A Nanobody Against a DUF3859 Domain-Containing Protein

The target, a DUF3859 domain-containing protein from Bacteroidia: MRRKNPIFKIYSYGEYSRWNRESKEIPKILNFTTTIEAEIGTEFGYVLHIKNGKSENIKYKIEHPPFKNENGEIVPPFEGWEFIRTNDYRFYLGDCIWEPLEDKLGDWELTTYHNGKAVAKKLFKVVKKEN

The starting nanobody, numbered sequentially along its chain: QVQLQESGGGLEQAGDSLRLSCAASGLTFSNYPTGWFRQAPGKEREFVAYINPSGDYTYYTNSVKGRFTISRDNAKNTVYLQMNSLKPEDTAVYYCARSPRPSYSPLEEMYDYWGQGTQVTVSS

A model of the two together, with the target as the first chain:
Amino acid sequence: MRRKNPIFKIYSYGEYSRWNRESKEIPKILNFTTTIEAEIGTEFGYVLHIKNGKSENIKYKIEHPPFKNENGEIVPPFEGWEFIRTNDYRFYLGDCIWEPLEDKLGDWELTTYHNGKAVAKKLFKVVKKEN
Amino acid sequence: QVQLQESGGGLEQAGDSLRLSCAASGLTFSNYPTGWFRQAPGKEREFVAYINPSGDYTYYTNSVKGRFTISRDNAKNTVYLQMNSLKPEDTAVYYCARSPRPSYSPLEEMYDYWGQGTQVTVSS
């Protein structure tokens, strides 16, 4: 009964609508792609569908190009965790491109972990949007 | 119901120290990045400091680097701003805010929950 194993599946990936702070809803998928033609404000990532994971924790990491903060220090990979509230859960892992654009171009690798094991991983190539 | 509450503001003299606290109710802080922002009278709100979920990466705007320290106690669901060597130009309402995203950002639009602010006044 309580021994159902969590199931993890990438439901969608690519470019998404901008995050709406008022609704707190998962952004809508706009384009299924691993090549992100970006401008400032472009939202990208994946939605992970998690079944039978209620009360589990997941960790995540976003590895990004070696851009720097205002002090000239390389910003480390982004890391965090999420508590799974239901047995039918959608988790969005993603980011939004901010100024300056040029140092955000390149490879972005998004990984979700459960119990120390990678259960989802996507590599995005972020390139400058033409025109 | 989600609320962030800053505390610890007050009237100080230049050179003094002050510690601000930001606590959350109805919301877990510990798995999200947190920032401090401030707004001086007649000015736009500006970024002050950032801390990642684990607390092992912090970042500061240049005017406070070396004087202010952001920290967190995830067991208490609380984020702090230690303000040393206060200057009159530090006078502002100080806000804490939570980001729903894992990324570093000094941009206020990247934060979804905000406190009501606490006043810090530094006299010369």

Nothing was measured at the bench; all structures and effects on binding were computed.

The first mutant carried three mutations in the nanobody's CDR3: phenylalanine in place of Arg101, phenylalanine in place of Leu107 and arginine in place of Met110. Arg101 had rested on the target's Trp19 and paired with its Glu43, while Leu107 had touched target Trp98, and Met110 target Cys96. The predictions made this mutant a winner, and it became the reference. Phe101 lay against the target's Trp19 and Tyr92, Phe107 spread over its Ile40, Cys96 and Trp98, and Arg110 took over the salt bridge to Glu43. Broader nonpolar contact, with the charge pair preserved, probably outweighed the hydrogen bonds lost in CDR2.

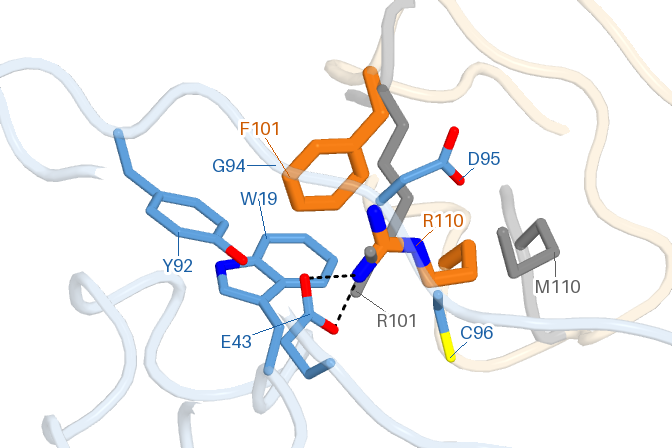
Phe101 and Arg110 near target Trp19, Glu43, Tyr92 and Cys96, with old side chains gray, new ones orange and target residues blue. Each close-up shows one of several predicted models, with close polar atoms joined by dashes; the text counts only contacts that most of the models share.

The next had glutamate in place of Pro102, tyrosine in place of Phe107 and leucine in place of Glu109. Pro102 had nestled against the target's Tyr60, Ile62 and Phe78, Phe107 had covered the Trp98 patch, and Glu109 had paired with target Arg18. Together the mutations were expected to weaken the complex greatly, and the reference stood. No reliable pose emerged. A carboxylate among nonpolar side chains and a lost salt bridge were both plausible costs.

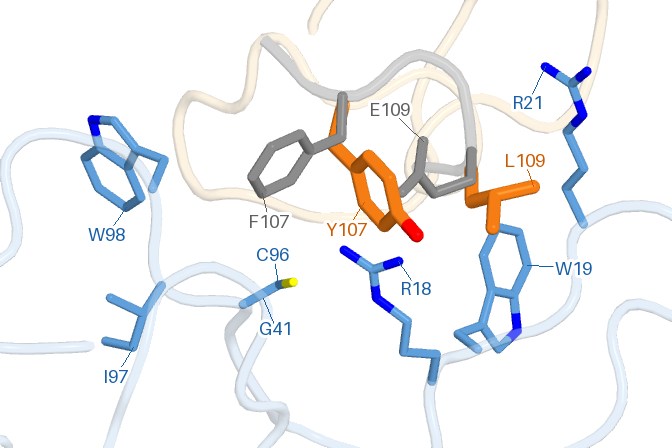
Tyr107 and Leu109 overlaid on the reference pose, near target Arg18, Cys96 and Trp98.

Tryptophan in place of Tyr57, in CDR2, came with valine in place of Phe107 and glutamine in place of Glu109. Tyr57 had leaned on the target's Val75, Pro76 and Phe78, and the other two had met its Trp98 and Arg18, respectively. The modelled complex appeared far less stable than the reference, which was retained. Its geometry was uncertain, but valine offered less surface than phenylalanine, and glutamine could not form a salt bridge.

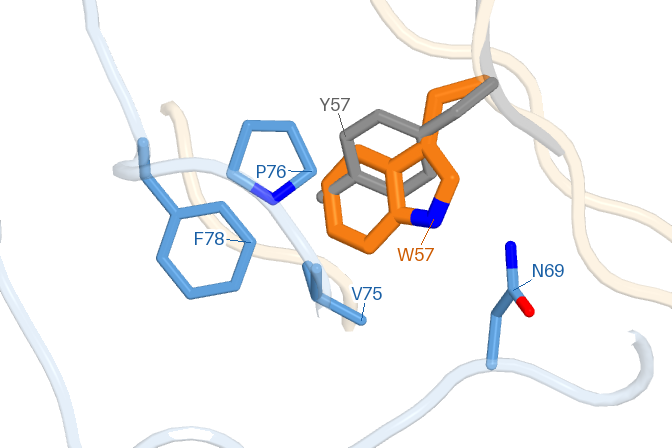
Trp57 overlaid on the reference pose, near target Val75, Pro76 and Phe78.

Another mutant had valine in place of Pro100, aspartate in place of Ser103 and tyrosine in place of Glu109. The old residues had, in turn, touched the target's Trp19, hydrogen-bonded to its Asp95 and paired with its Arg18. Predicted binding fell sharply, and the mutations were dropped. Val100 still met Trp19, and Tyr109 found a hydrogen bond to target Glu43, but the Arg18 salt bridge was gone. Asp103 also sat beside Asp95, probably turning a hydrogen bond into repulsion.

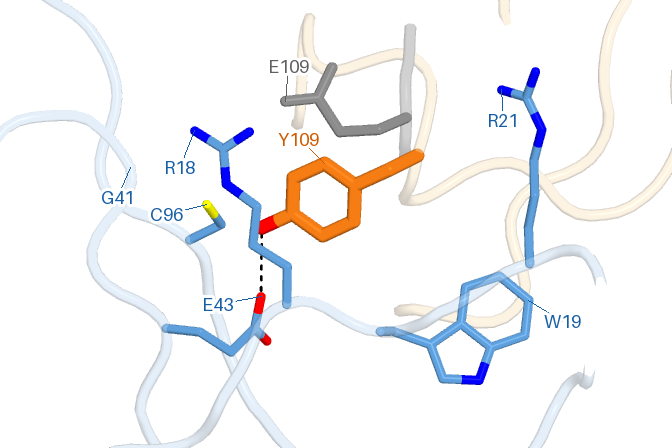
Tyr109 near target Arg18, Trp19, Glu43 and Cys96.

Asparagine in place of Tyr32, in CDR1, was combined with valine in place of Phe101 and tyrosine in place of Ser103. Tyr32 had only grazed the target's Glu82, whereas Phe101 had engaged its Trp19 and Tyr92, and Ser103 its Phe78 and Asp95. Computed binding was far weaker than that of the reference, which remained. The mutant could not be placed with confidence. Valine may have underfilled one site while tyrosine crowded the other.

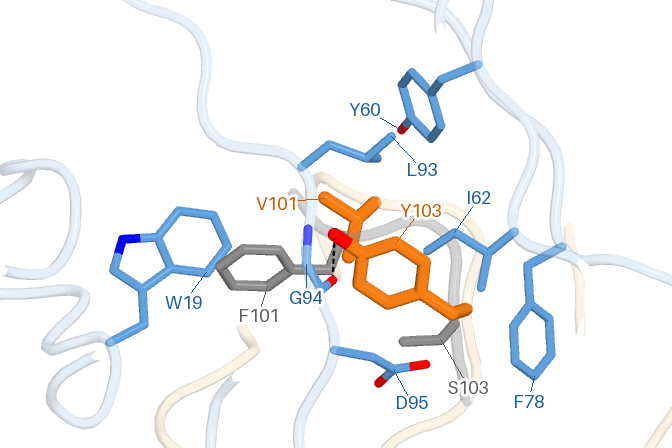
Tyr103 and Val101 near target Trp19, Phe78 and Asp95.

Next came leucine in place of Pro102, serine in place of Asp112 and histidine in place of Tyr113. The proline had occupied the target's Tyr60 patch, Asp112 had touched its Trp19 and Lys24, and Tyr113 had also met Lys24. The set was predicted to be highly detrimental and was discarded. The pose shifted: Leu102 missed target Ile62, and Ser112 and His113 turned to target Glu22. Proline's rigidity may have mattered as much as its nonpolar surface.

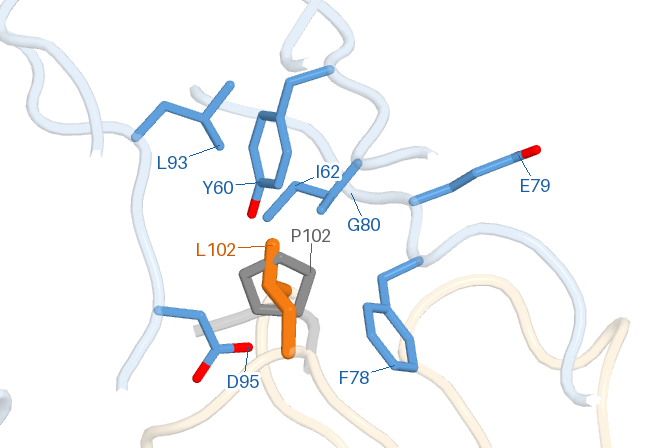
Leu102 near target Tyr60, Ile62 and Phe78.

A further mutant had leucine in place of Phe101, glycine in place of Ser103 and arginine in place of Tyr111. The first two positions had held the target's Trp19, Tyr92 and Asp95, while Tyr111 had brushed its Trp19 and Arg21. This was a heavy loser in the predictions, leaving the reference unchanged. No dependable pose was found, though losing both an aromatic ring and the serine hydroxyl could have loosened the loop's hold.

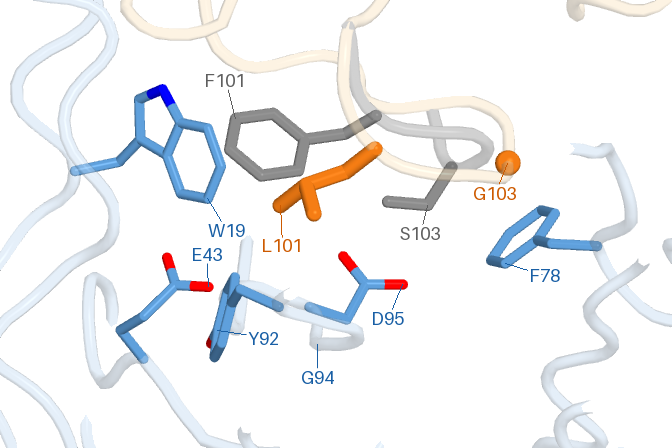
Leu101 and Gly103 near target Trp19, Tyr92 and Asp95.

Leucine in place of Asn31 accompanied methionine in place of Pro102 and proline in place of Ser103. Asn31, in CDR1, had hydrogen-bonded to the target's Trp81, and the CDR3 pair had shared its Phe78. The mutations were expected to weaken the complex severely and were not kept. The pose was unresolved. Moving the proline along by one residue probably reshaped the loop, and the side chains that had bonded to target Trp81 and Asp95 were gone.

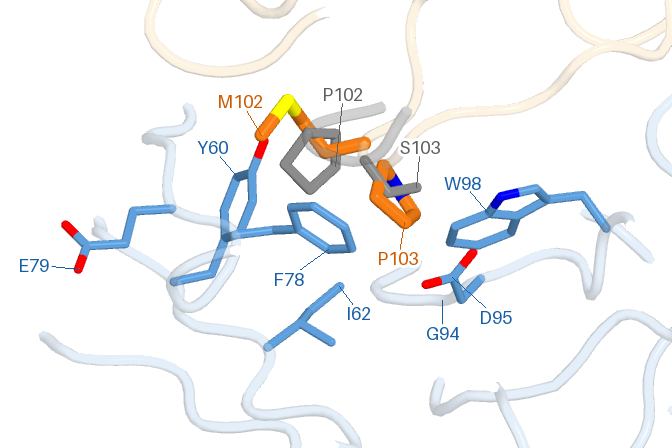
Met102 and Pro103 near target Tyr60, Phe78 and Asp95.

Methionine in place of Thr34 and glycine in place of Ser54 were tried with aspartate in place of Glu109. Of the old residues, only Glu109 had steadily contacted the target, at Arg18. The modelled complex appeared more stable than the reference, and all three mutations were carried forward. Asp109 kept the salt bridge, while Met34 and Gly54 made no lasting contact. The contacts did not explain the gain; a shorter, less mobile acid or better loop support might have contributed.

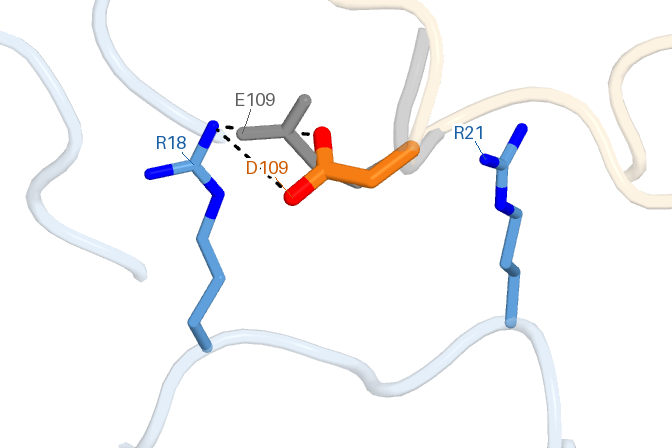
Asp109 near target Arg18 and Arg21.

The following mutant had proline in place of Tyr59, glutamate in place of Asp109 and asparagine in place of Asp112. Tyr59, in CDR2, had lain on the target's Asn69 and Val75, Asp109 had paired with its Arg18, and Asp112 had touched its Trp19 and Lys24. Predicted binding dropped steeply, so the reference stayed. Pro59 lost hold of the target, Asn112 scarcely reached Lys24, and Glu109 moved to target residues 19 to 21. Since glutamate had paired with Arg18 earlier, the accompanying mutations may have displaced it.

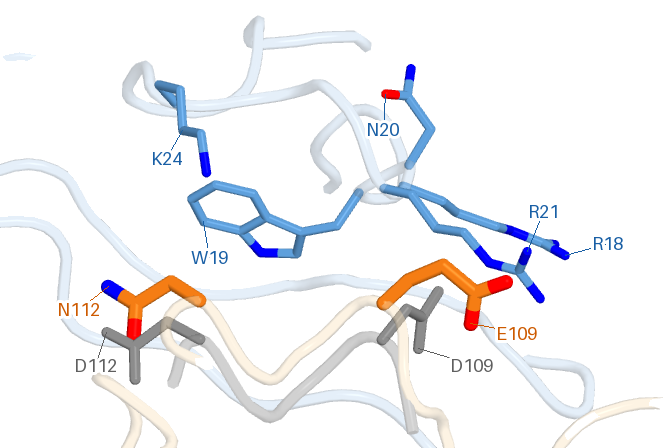
Glu109 and Asn112 near target Arg18, Trp19 and Lys24.

Proline in place of Phe107 was joined by valine in place of Arg110 and tryptophan in place of Tyr113. These positions had engaged the target's Trp98 patch, Glu43 and Lys24, respectively. Computed binding was much weaker than that of the reference, and the mutant was set aside. No trustworthy pose was obtained. Removing both a broad aromatic contact and the Glu43 salt bridge was a likely cause.

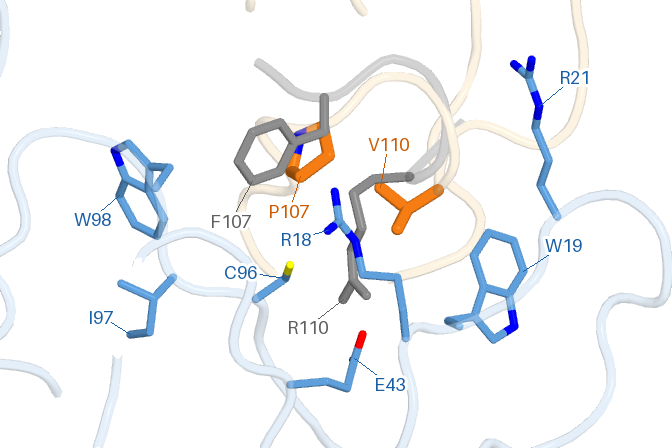
Pro107 and Val110 overlaid on the reference pose, near target Glu43, Cys96 and Trp98.

Leucine in place of Phe29, in CDR1, was paired with lysine in place of Ser99, in CDR3. Neither old residue had consistently touched the target. The pair was predicted to be beneficial and gave the new reference. The new side chains made no steady contact either, but the binder's Pro102 regained target Ile62, and its Ser103 added a backbone hydrogen bond to target Asp95, while a few contacts outside CDR3 lapsed. The effect was presumably indirect, through the seating of the loops.

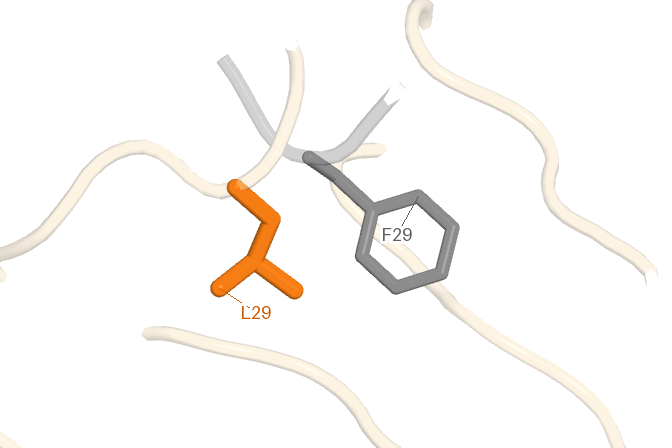
Leu29, with no target residue close enough to be drawn.

Asparagine in place of Phe101 then came with arginine in place of Tyr113. Phe101 had contacted the target's Trp19, Tyr92 and Asp95, and Tyr113 its Lys24. The predictions marked this mutant as a loser by a wide margin, and the reference held. The pose moved, with Asn101 retaining only Trp19 and Arg113 making no stable contact. A small amide probably could not replace the ring, and arginine may have been repelled by Lys24.

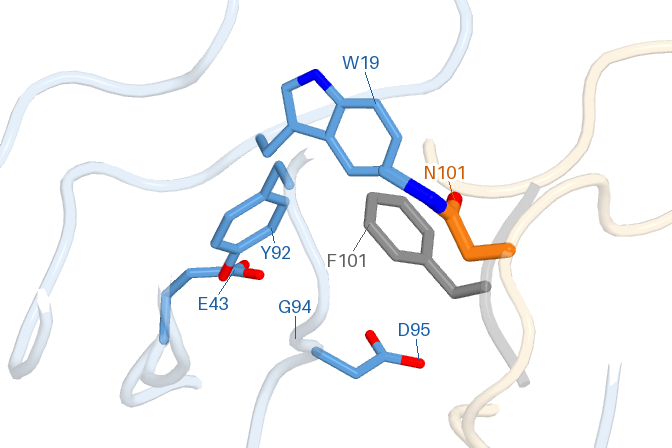
Asn101 near target Trp19, Tyr92 and Asp95.

Methionine in place of Lys99 was tested with arginine in place of Phe101, the starting residue there. Lys99 had made no steady contact, while Phe101 had spanned the target's Trp19 and Tyr92. A much weaker complex was expected, and neither mutation was adopted. Met99 stayed clear of the target. Arg101 kept Trp19 but left Tyr92 for target Phe91 and a salt bridge with Glu82, and the binder's Pro100 and Pro102 each lost a contact. The new charge pair apparently did not repay the disturbed packing.

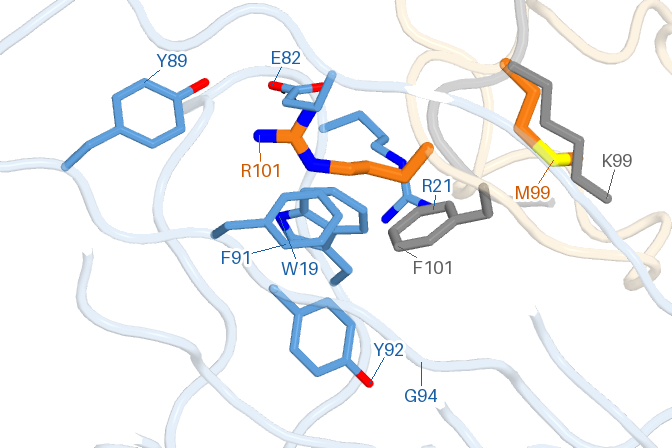
Arg101 and Met99 near target Trp19, Glu82, Phe91 and Tyr92.

Aspartate in place of Tyr57, phenylalanine in place of Tyr59 and glutamine in place of Ser105 made up another mutant. Tyr57 had rested on the target's Val75 and Pro76, Tyr59 on its Asn69 and Glu70, and Ser105 on its Trp98. The modelled complex appeared far less stable, and the reference was kept. No pose was convincing, but aspartate seemed ill suited to a nonpolar patch, and glutamine may have crowded Trp98.

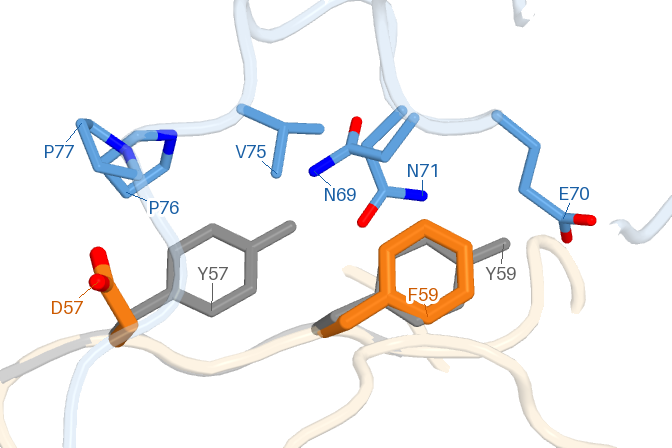
Asp57 and Phe59 overlaid on the reference pose, near target Asn69, Glu70, Val75 and Pro76.

The best design carried Leu29, Met34, Gly54, Lys99, Phe101, Phe107, Asp109 and Arg110. Its interface was modelled with confidence, and it was predicted to bind far better than the starting nanobody.

Its sequence: QVQLQESGGGLEQAGDSLRLSCAASGLTLSNYPMGWFRQAPGKEREFVAYINPGGDYTYYTNSVKGRFTISRDNAKNTVYLQMNSLKPEDTAVYYCARKPFPSYSPFEDRYDYWGQGTQVTVSS

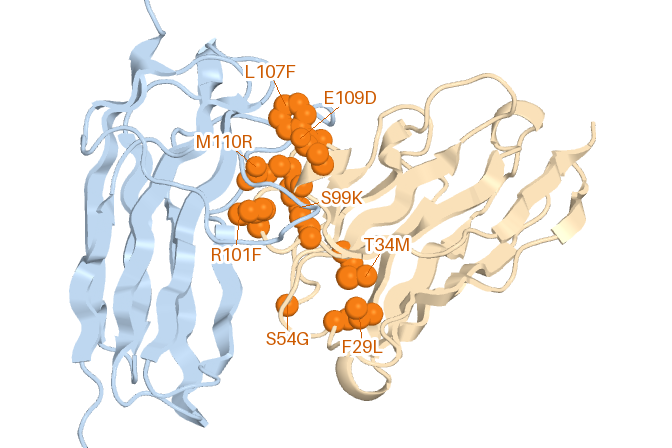
The final complex, with the target pale blue, the binder pale orange and side chains that differ from the start as orange spheres.

The predictions favored an interface carried by CDR3, with the caveat that no mutation was tested alone. At its center they favored nonpolar rings: Phe101 against the target's Trp19 and Tyr92, Pro102 against its Tyr60, Ile62 and Phe78, and Tyr104 and Phe107 around its Trp98. Among these, the small Ser103 hydrogen-bonded to target Asp95. Complementary charges lay alongside, with an acid at binder position 109 for target Arg18 and Arg110 for target Glu43 and Asp95. The binder's Asp112 and Tyr113 flanked target Lys24, and its CDR2 tyrosines, 57 and 59, covered the target loop from Asn69 to Pro76.

The predictions disfavored combinations that gave up these rings, altered Ser103, removed either charge partner, or set an acid against nonpolar surface or beside target Asp95. They also suggested that residues with no steady target contact were worth varying, provided the central contacts stayed intact.